The binder covers a largely helical surface of a plasmid mobilization protein from Thioclava. Two target helices and the loop between them present a long strip of nonpolar side chains, bordered by charged residues and histidines. The binder, a 71-residue minibinder, lays its own two helices along this strip.

Target sequence: MMAKRREKEIKVRLTSDELAIIDRRRKAAGSATRGKFLRERCLGTPRDTQFEATEIAGHLGRLGLAVNGLAPHETDATLELAKEVRELTTAIRRWSEG

Starting binder: SPSLAELEAEMRRILAEFDEARDRLFELGAELRAENTEETQREVERVARRARRLNGEAAETFDQMKAKRAQ

Structure prediction before any mutation:
């Protein structure tokens, strides 16, 4: 059986402010497209190794964004946190691709 | 030794604590931008150190989850 194509679409009207918020949250979640992000938020992600790695990486990514938002008030501890979070995120993504 | 289900539950607990730390850092960032005080900077340091401990726990739990799934 071939994989099912997505054939349905819906139209959602948004203000520019609402779209900016959605894009900020999409980037924080690590989703490459608006459609993927919205499907993930409304339907959840499929359960598999990729799903669980993506969930963990999503939490780590949002923490990294909070650290970036401390600028220019970063400290040694917050910079080390960001580094360590990136390292763990990399390890998780590498495992999910193998 | 813990089961995969127990490891997944532990990971979800750790991630919930990450979210709390994230929200706290967002609040502290806003406070620093409004008024940069030594007290607020010390709180940032405290939250960051806690988050670093949680990150280490997540890394260990993740390694154990990988091992269970390879069996």

All structures and effects on binding are a prediction model's best guesses, and none has been measured. Each round changes the binder and is compared with the reference, the best design so far, initially the starting binder.

Taken on its own, Glu8Ile appears to be binding-neutral in the model. Early in the binder's first helix, Glu8 forms a salt bridge with target Arg47 but lies near the like charge of target Glu52. Isoleucine gives up both interactions and rests against Glu52, so the lost attraction and relieved repulsion may cancel. The change is not kept.

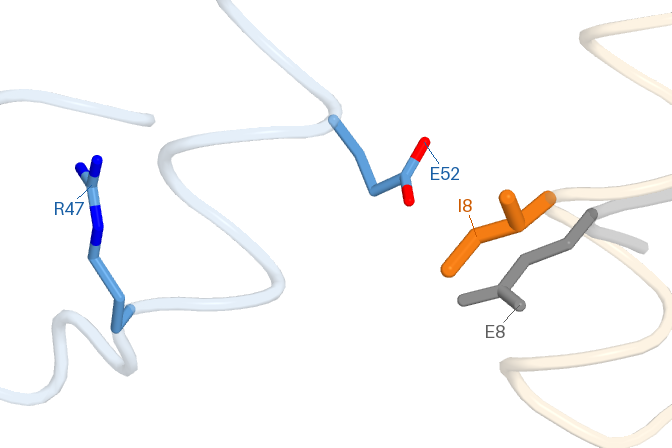
Glu8Ile beside target Arg47 and Glu52, with the old side chain gray, the new one orange and target residues blue. These views use one predicted model apiece and draw its polar contacts as dashes; the description keeps to bonds found in a majority of the models.

For the Arg69Glu variant, predicted affinity holds steady, and the reference stays. Near the end of the binder's second helix, Arg69 pairs with target Glu52 and leans on target Trp95. Glutamate retains the Trp95 contact but loses the salt bridge and approaches the target's negative Asp48. The contacts do not explain why this costs so little.

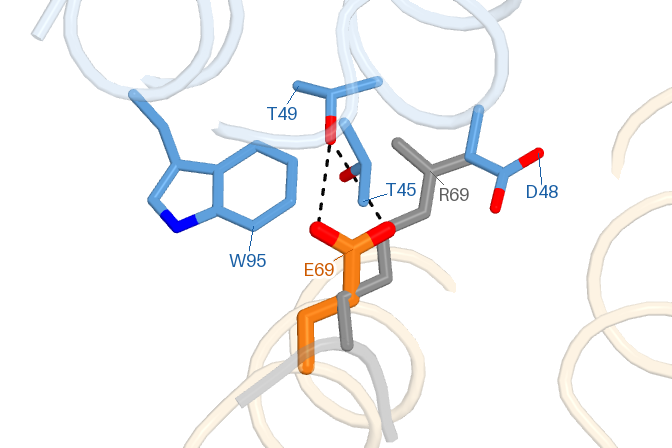
Arg69Glu near target Asp48 and Trp95, with the old binder overlaid on the new pose.

Here Lys66Arg is examined. Modelled binding is essentially unaffected. Both long, positive side chains lie against target Trp95 from the second helix. Binder Glu8, Met11 and Met65 also gain contact with target Phe51, without evident benefit, and Lys66 remains.

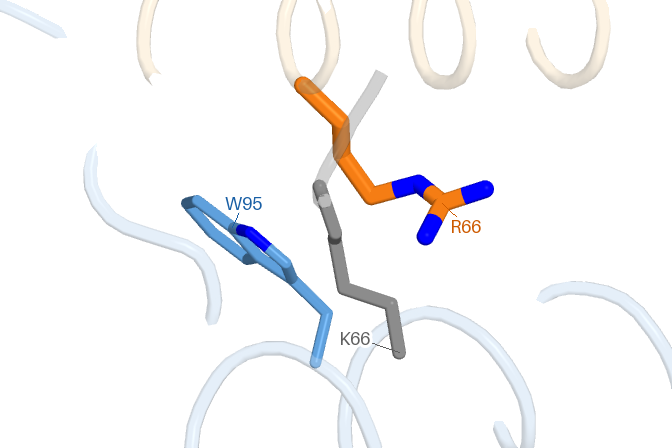
Lys66Arg next to target Trp95.

Taken together, Glu8Lys and Asn55Trp appear to disfavor predicted binding strongly and are dropped. The model cannot place this variant with confidence. In the reference, Asn55, midway along the second helix, hydrogen-bonds to the backbone of target Glu84 and touches target Val85. Tryptophan may be too bulky there, while lysine would replace the partner of target Arg47 with a like charge. Neither change can be singled out.

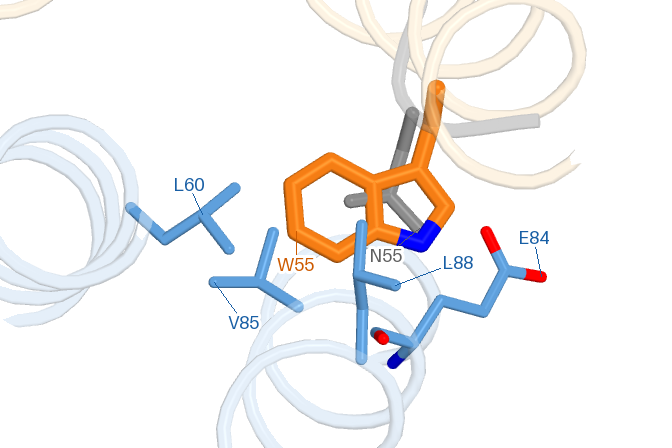
Asn55Trp near target Leu60, Glu84, Val85 and Leu88, with the variant overlaid on the earlier pose.

For the Arg33Lys variant, computed affinity is about the same, so the reference stands. Arg33, late in the first helix, donates a hydrogen bond to the backbone of target Gly69, whereas lysine finds no lasting partner. That bond seems to contribute little.

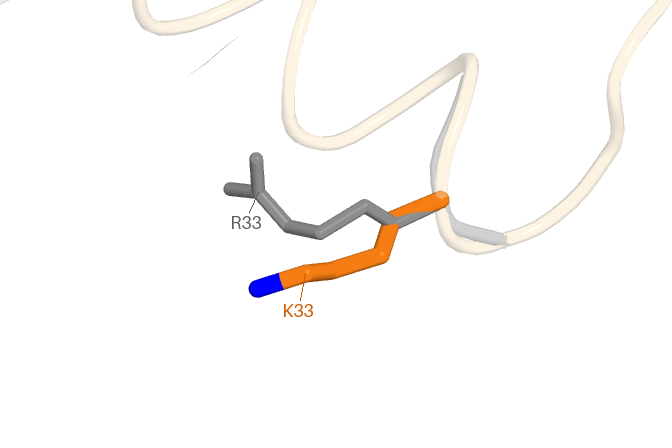
Arg33Lys, with the old binder overlaid on the new pose and no target residue close enough to be drawn.

The next round examines Ala51Arg. Predicted binding is greatly diminished, and the change is discarded. Ala51 sits on the second helix against target Leu81, and with arginine no reliable complex emerges. A long, charged side chain probably cannot fit where a methyl group meets the nonpolar strip.

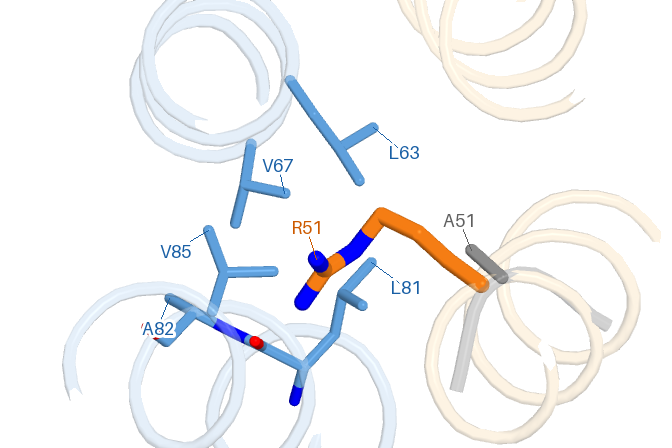
Ala51Arg among target Leu63, Val67, Leu81 and Val85, with the variant overlaid on the earlier pose.

On its own, Arg52Phe appears to disfavor modelled binding heavily and is not kept. Binder Arg52 lies across target Glu80 and Leu81 and forms a salt bridge with target Glu84. Phenylalanine touches all three but offers the glutamates no countercharge, the likely reason for the loss. New contacts from binder Arg49 to target Ala77 and binder Asn55 to Glu84 do not compensate.

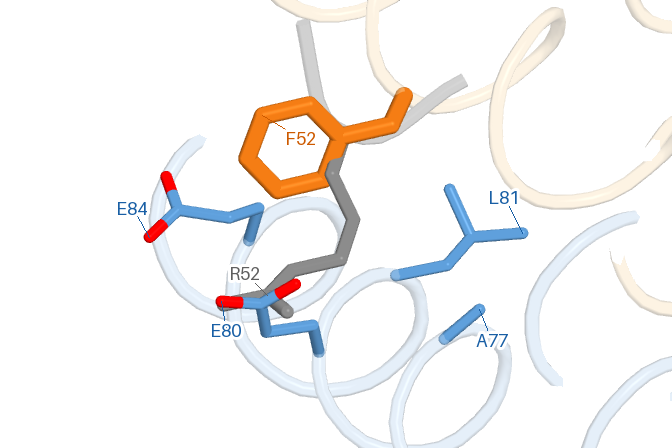
Arg52Phe facing target Glu80, Leu81 and Glu84.

For the variant carrying Asp19Glu and Phe62Met, predicted affinity declines sharply, and both are dropped. On the first helix, glutamate preserves Asp19's hydrogen bond to target His59 and adds packing against it. On the second, methionine keeps Phe62's contacts with target Ile92 and Trp95 and reaches Ala91, while binder Ala59 loses target Leu88. A flexible chain may fill this site less well than a ring, but the two changes are not separated.

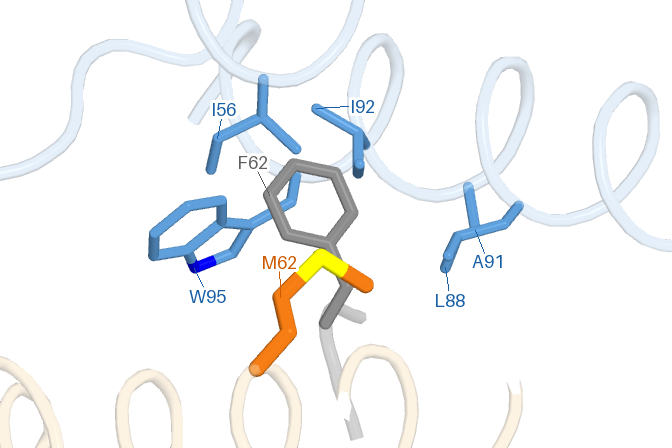
Phe62Met among target Ile56, Leu88, Ala91, Ile92 and Trp95.

Here Glu8Gln is examined. Predicted binding is enhanced, and the variant becomes the reference. Glutamine gives up the salt bridge with target Arg47 but turns repulsion from target Glu52 into a hydrogen bond. Isoleucine also removed the charge and gained nothing, which suggests that the hydrogen bond makes the difference.

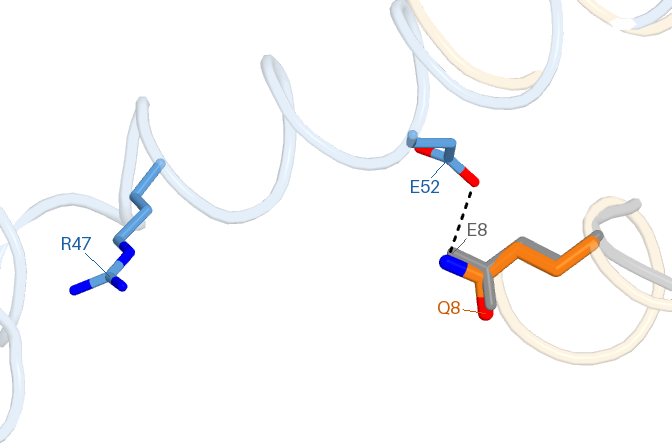
Glu8Gln beside target Arg47 and Glu52.

Taken alone, Asp19Leu appears to weaken computed binding and is set aside. Leucine touches target His59 but cannot hydrogen-bond to it as aspartate does. Binder Gln8 and Arg69 also lose their polar links to target Glu52. These losses plausibly outweigh new contacts with target Phe51 and Ala91.

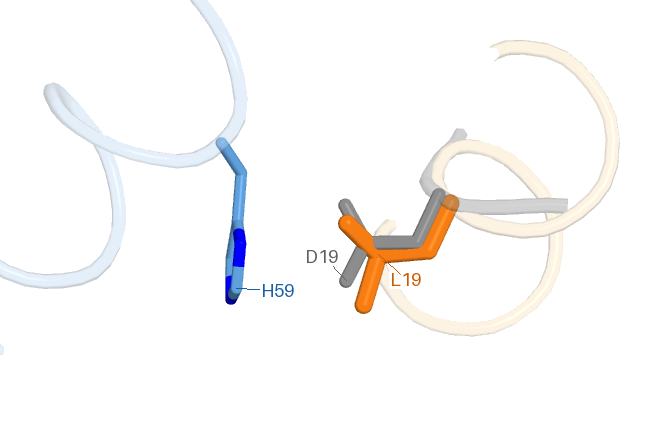
Asp19Leu next to target His59, with the old binder overlaid on the new pose.

With Phe26Tyr and Gly29Ala, predicted affinity improves, and both join the reference. On the first helix, tyrosine rests on target Ala66 as phenylalanine did, and alanine packs against target Leu70, which glycine only grazed. Binder Phe62 gains target Ile56, while binder Arg33 loses its backbone hydrogen bond. Alanine may fill a gap and steady the helix, though the credit cannot be divided between the changes.

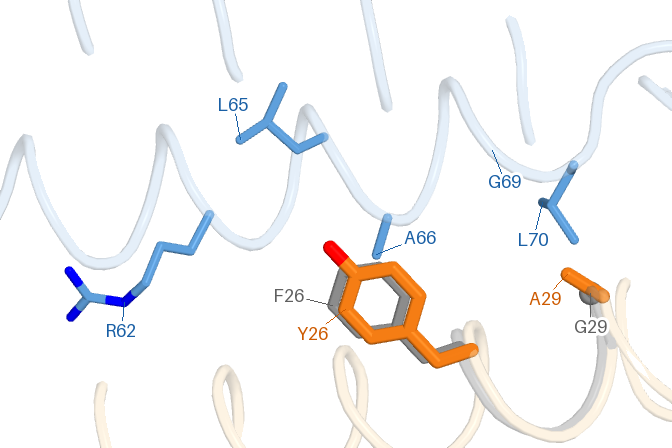
Phe26Tyr and Gly29Ala near target Arg62, Ala66, Gly69 and Leu70.

This round examines Phe62Ser. Modelled binding is severely diminished, and Phe62 stays. Its ring lies against target Ile56, Ile92 and Trp95, whereas the serine variant has no dependable predicted placement. A small polar side chain presumably leaves this hydrophobic site unfilled.

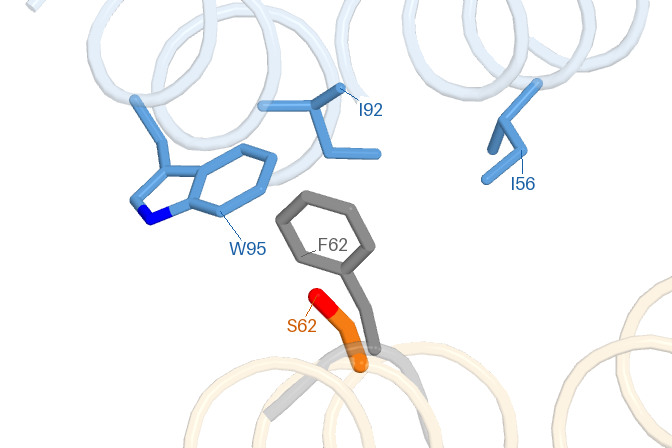
Phe62Ser near target Ile56, Ile92 and Trp95, with the variant overlaid on the earlier pose.

Together, Leu25His and Glu45Leu appear to disfavor predicted binding strongly, and neither is kept. On the first helix, Leu25 only brushes target Leu63, Ala66, Val67 and Leu70, while histidine presses on the last three. On the second, leucine meets target Thr75 as Glu45 did. Burying a polar ring among nonpolar residues could be costly, but so could losing the glutamate.

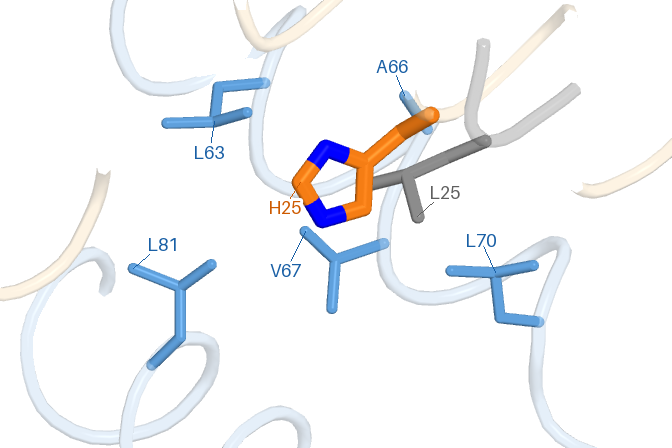
Leu25His among target Leu63, Ala66, Val67 and Leu70.

For the Phe18Leu variant, predicted affinity improves, making it the reference. Phe18, on the first helix, packs against target Leu60 and Leu63, which leucine hardly reaches. The contacts alone do not explain the gain, though a smaller nonpolar side chain might let the surrounding helices settle better.

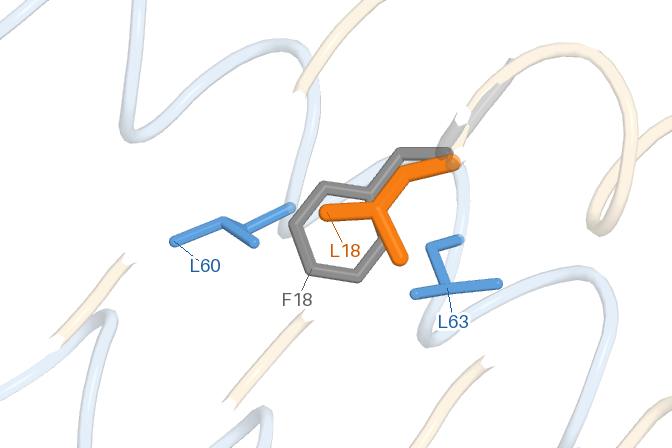
Phe18Leu facing target Leu60 and Leu63, with the old binder overlaid on the new pose.

Here Asp19Asn and Gln41Thr are examined. Computed binding is about unchanged, and neither is carried forward. Asparagine keeps the hydrogen bond to target His59, hinting that this bond matters more than the charge. Early in the second helix, Gln41 skims target His73 and Thr75, and threonine skims only Thr75.

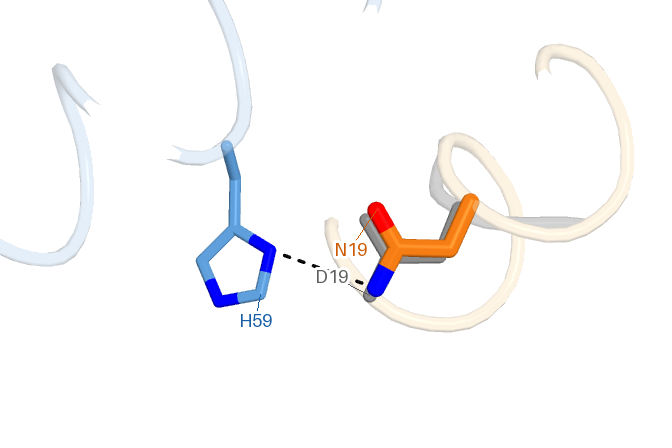
Asp19Asn next to target His59.

Taken on its own, Leu15Met appears neutral for predicted binding, so Leu15 remains. Both side chains reach from the first helix to target Ile56 and His59, and their similar size and nonpolar character seem to serve equally well.

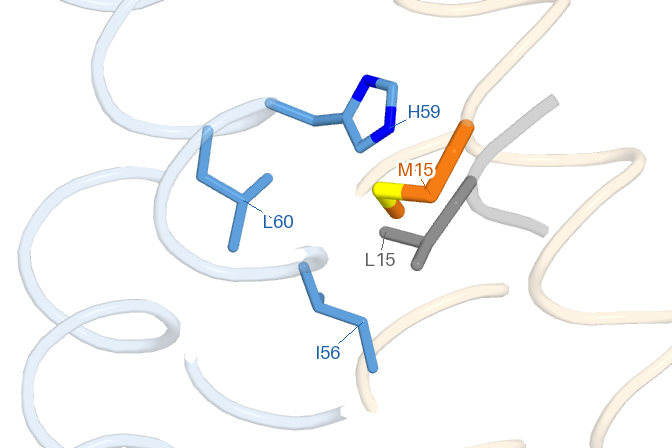
Leu15Met beside target Ile56, His59 and Leu60.

For the Asn55Tyr variant, predicted affinity falls steeply, and the reference is retained. Tyrosine lies against target Glu84 and Leu88, but Asn55's hydrogen bond to the Glu84 backbone and its contact with target Val85 are gone. Like the earlier tryptophan-containing variant, this suggests a site ill suited to large rings.

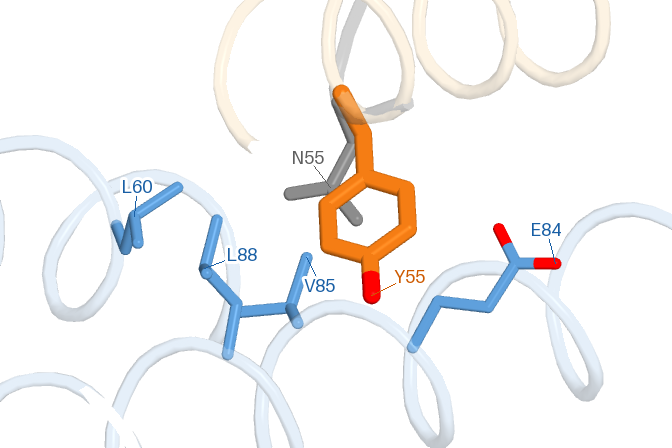
Asn55Tyr near target Leu60, Glu84, Val85 and Leu88.

The best design overall carries Glu8Gln, Phe18Leu, Phe26Tyr and Gly29Ala. It is predicted to bind far better than the starting binder, with a confidently modelled interface.

Final binder: SPSLAELQAEMRRILAELDEARDRLYELAAELRAENTEETQREVERVARRARRLNGEAAETFDQMKAKRAQ

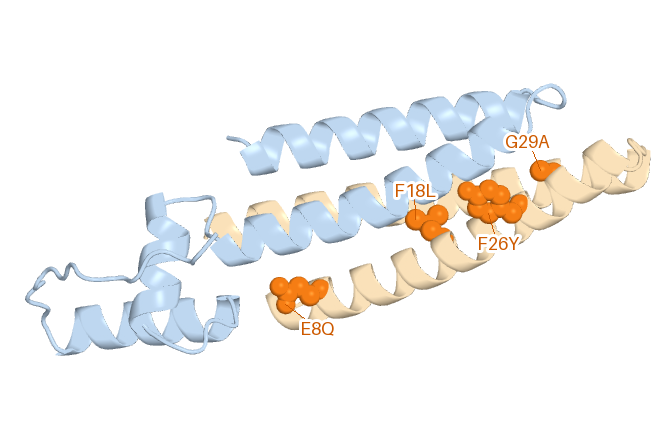
The final complex, with the target pale blue, the binder pale orange and side chains that differ from the start as orange spheres.

Against this target, the predictions favor nonpolar side chains sized to the strip. On the binder, that means a large ring at 62 for target Ile56, Ile92 and Trp95, a small residue at 51 for target Leu81, leucine over phenylalanine at 18, and leucine or methionine at 15. Tyr26 and Ala29 are favored as a pair over target Ala66 and Leu70.

The favored polar partners are binder Gln8 for target Glu52, a hydrogen-bonding residue at 19 for target His59, Arg52 for the side chain of target Glu84 and Asn55 for its backbone. Binder positions 33, 66 and 69 tolerate the changes tried. The predictions argue against arginine at 51, large rings at 55, serine at 62, and trading the polar partners at 19 or 52 for nonpolar contact.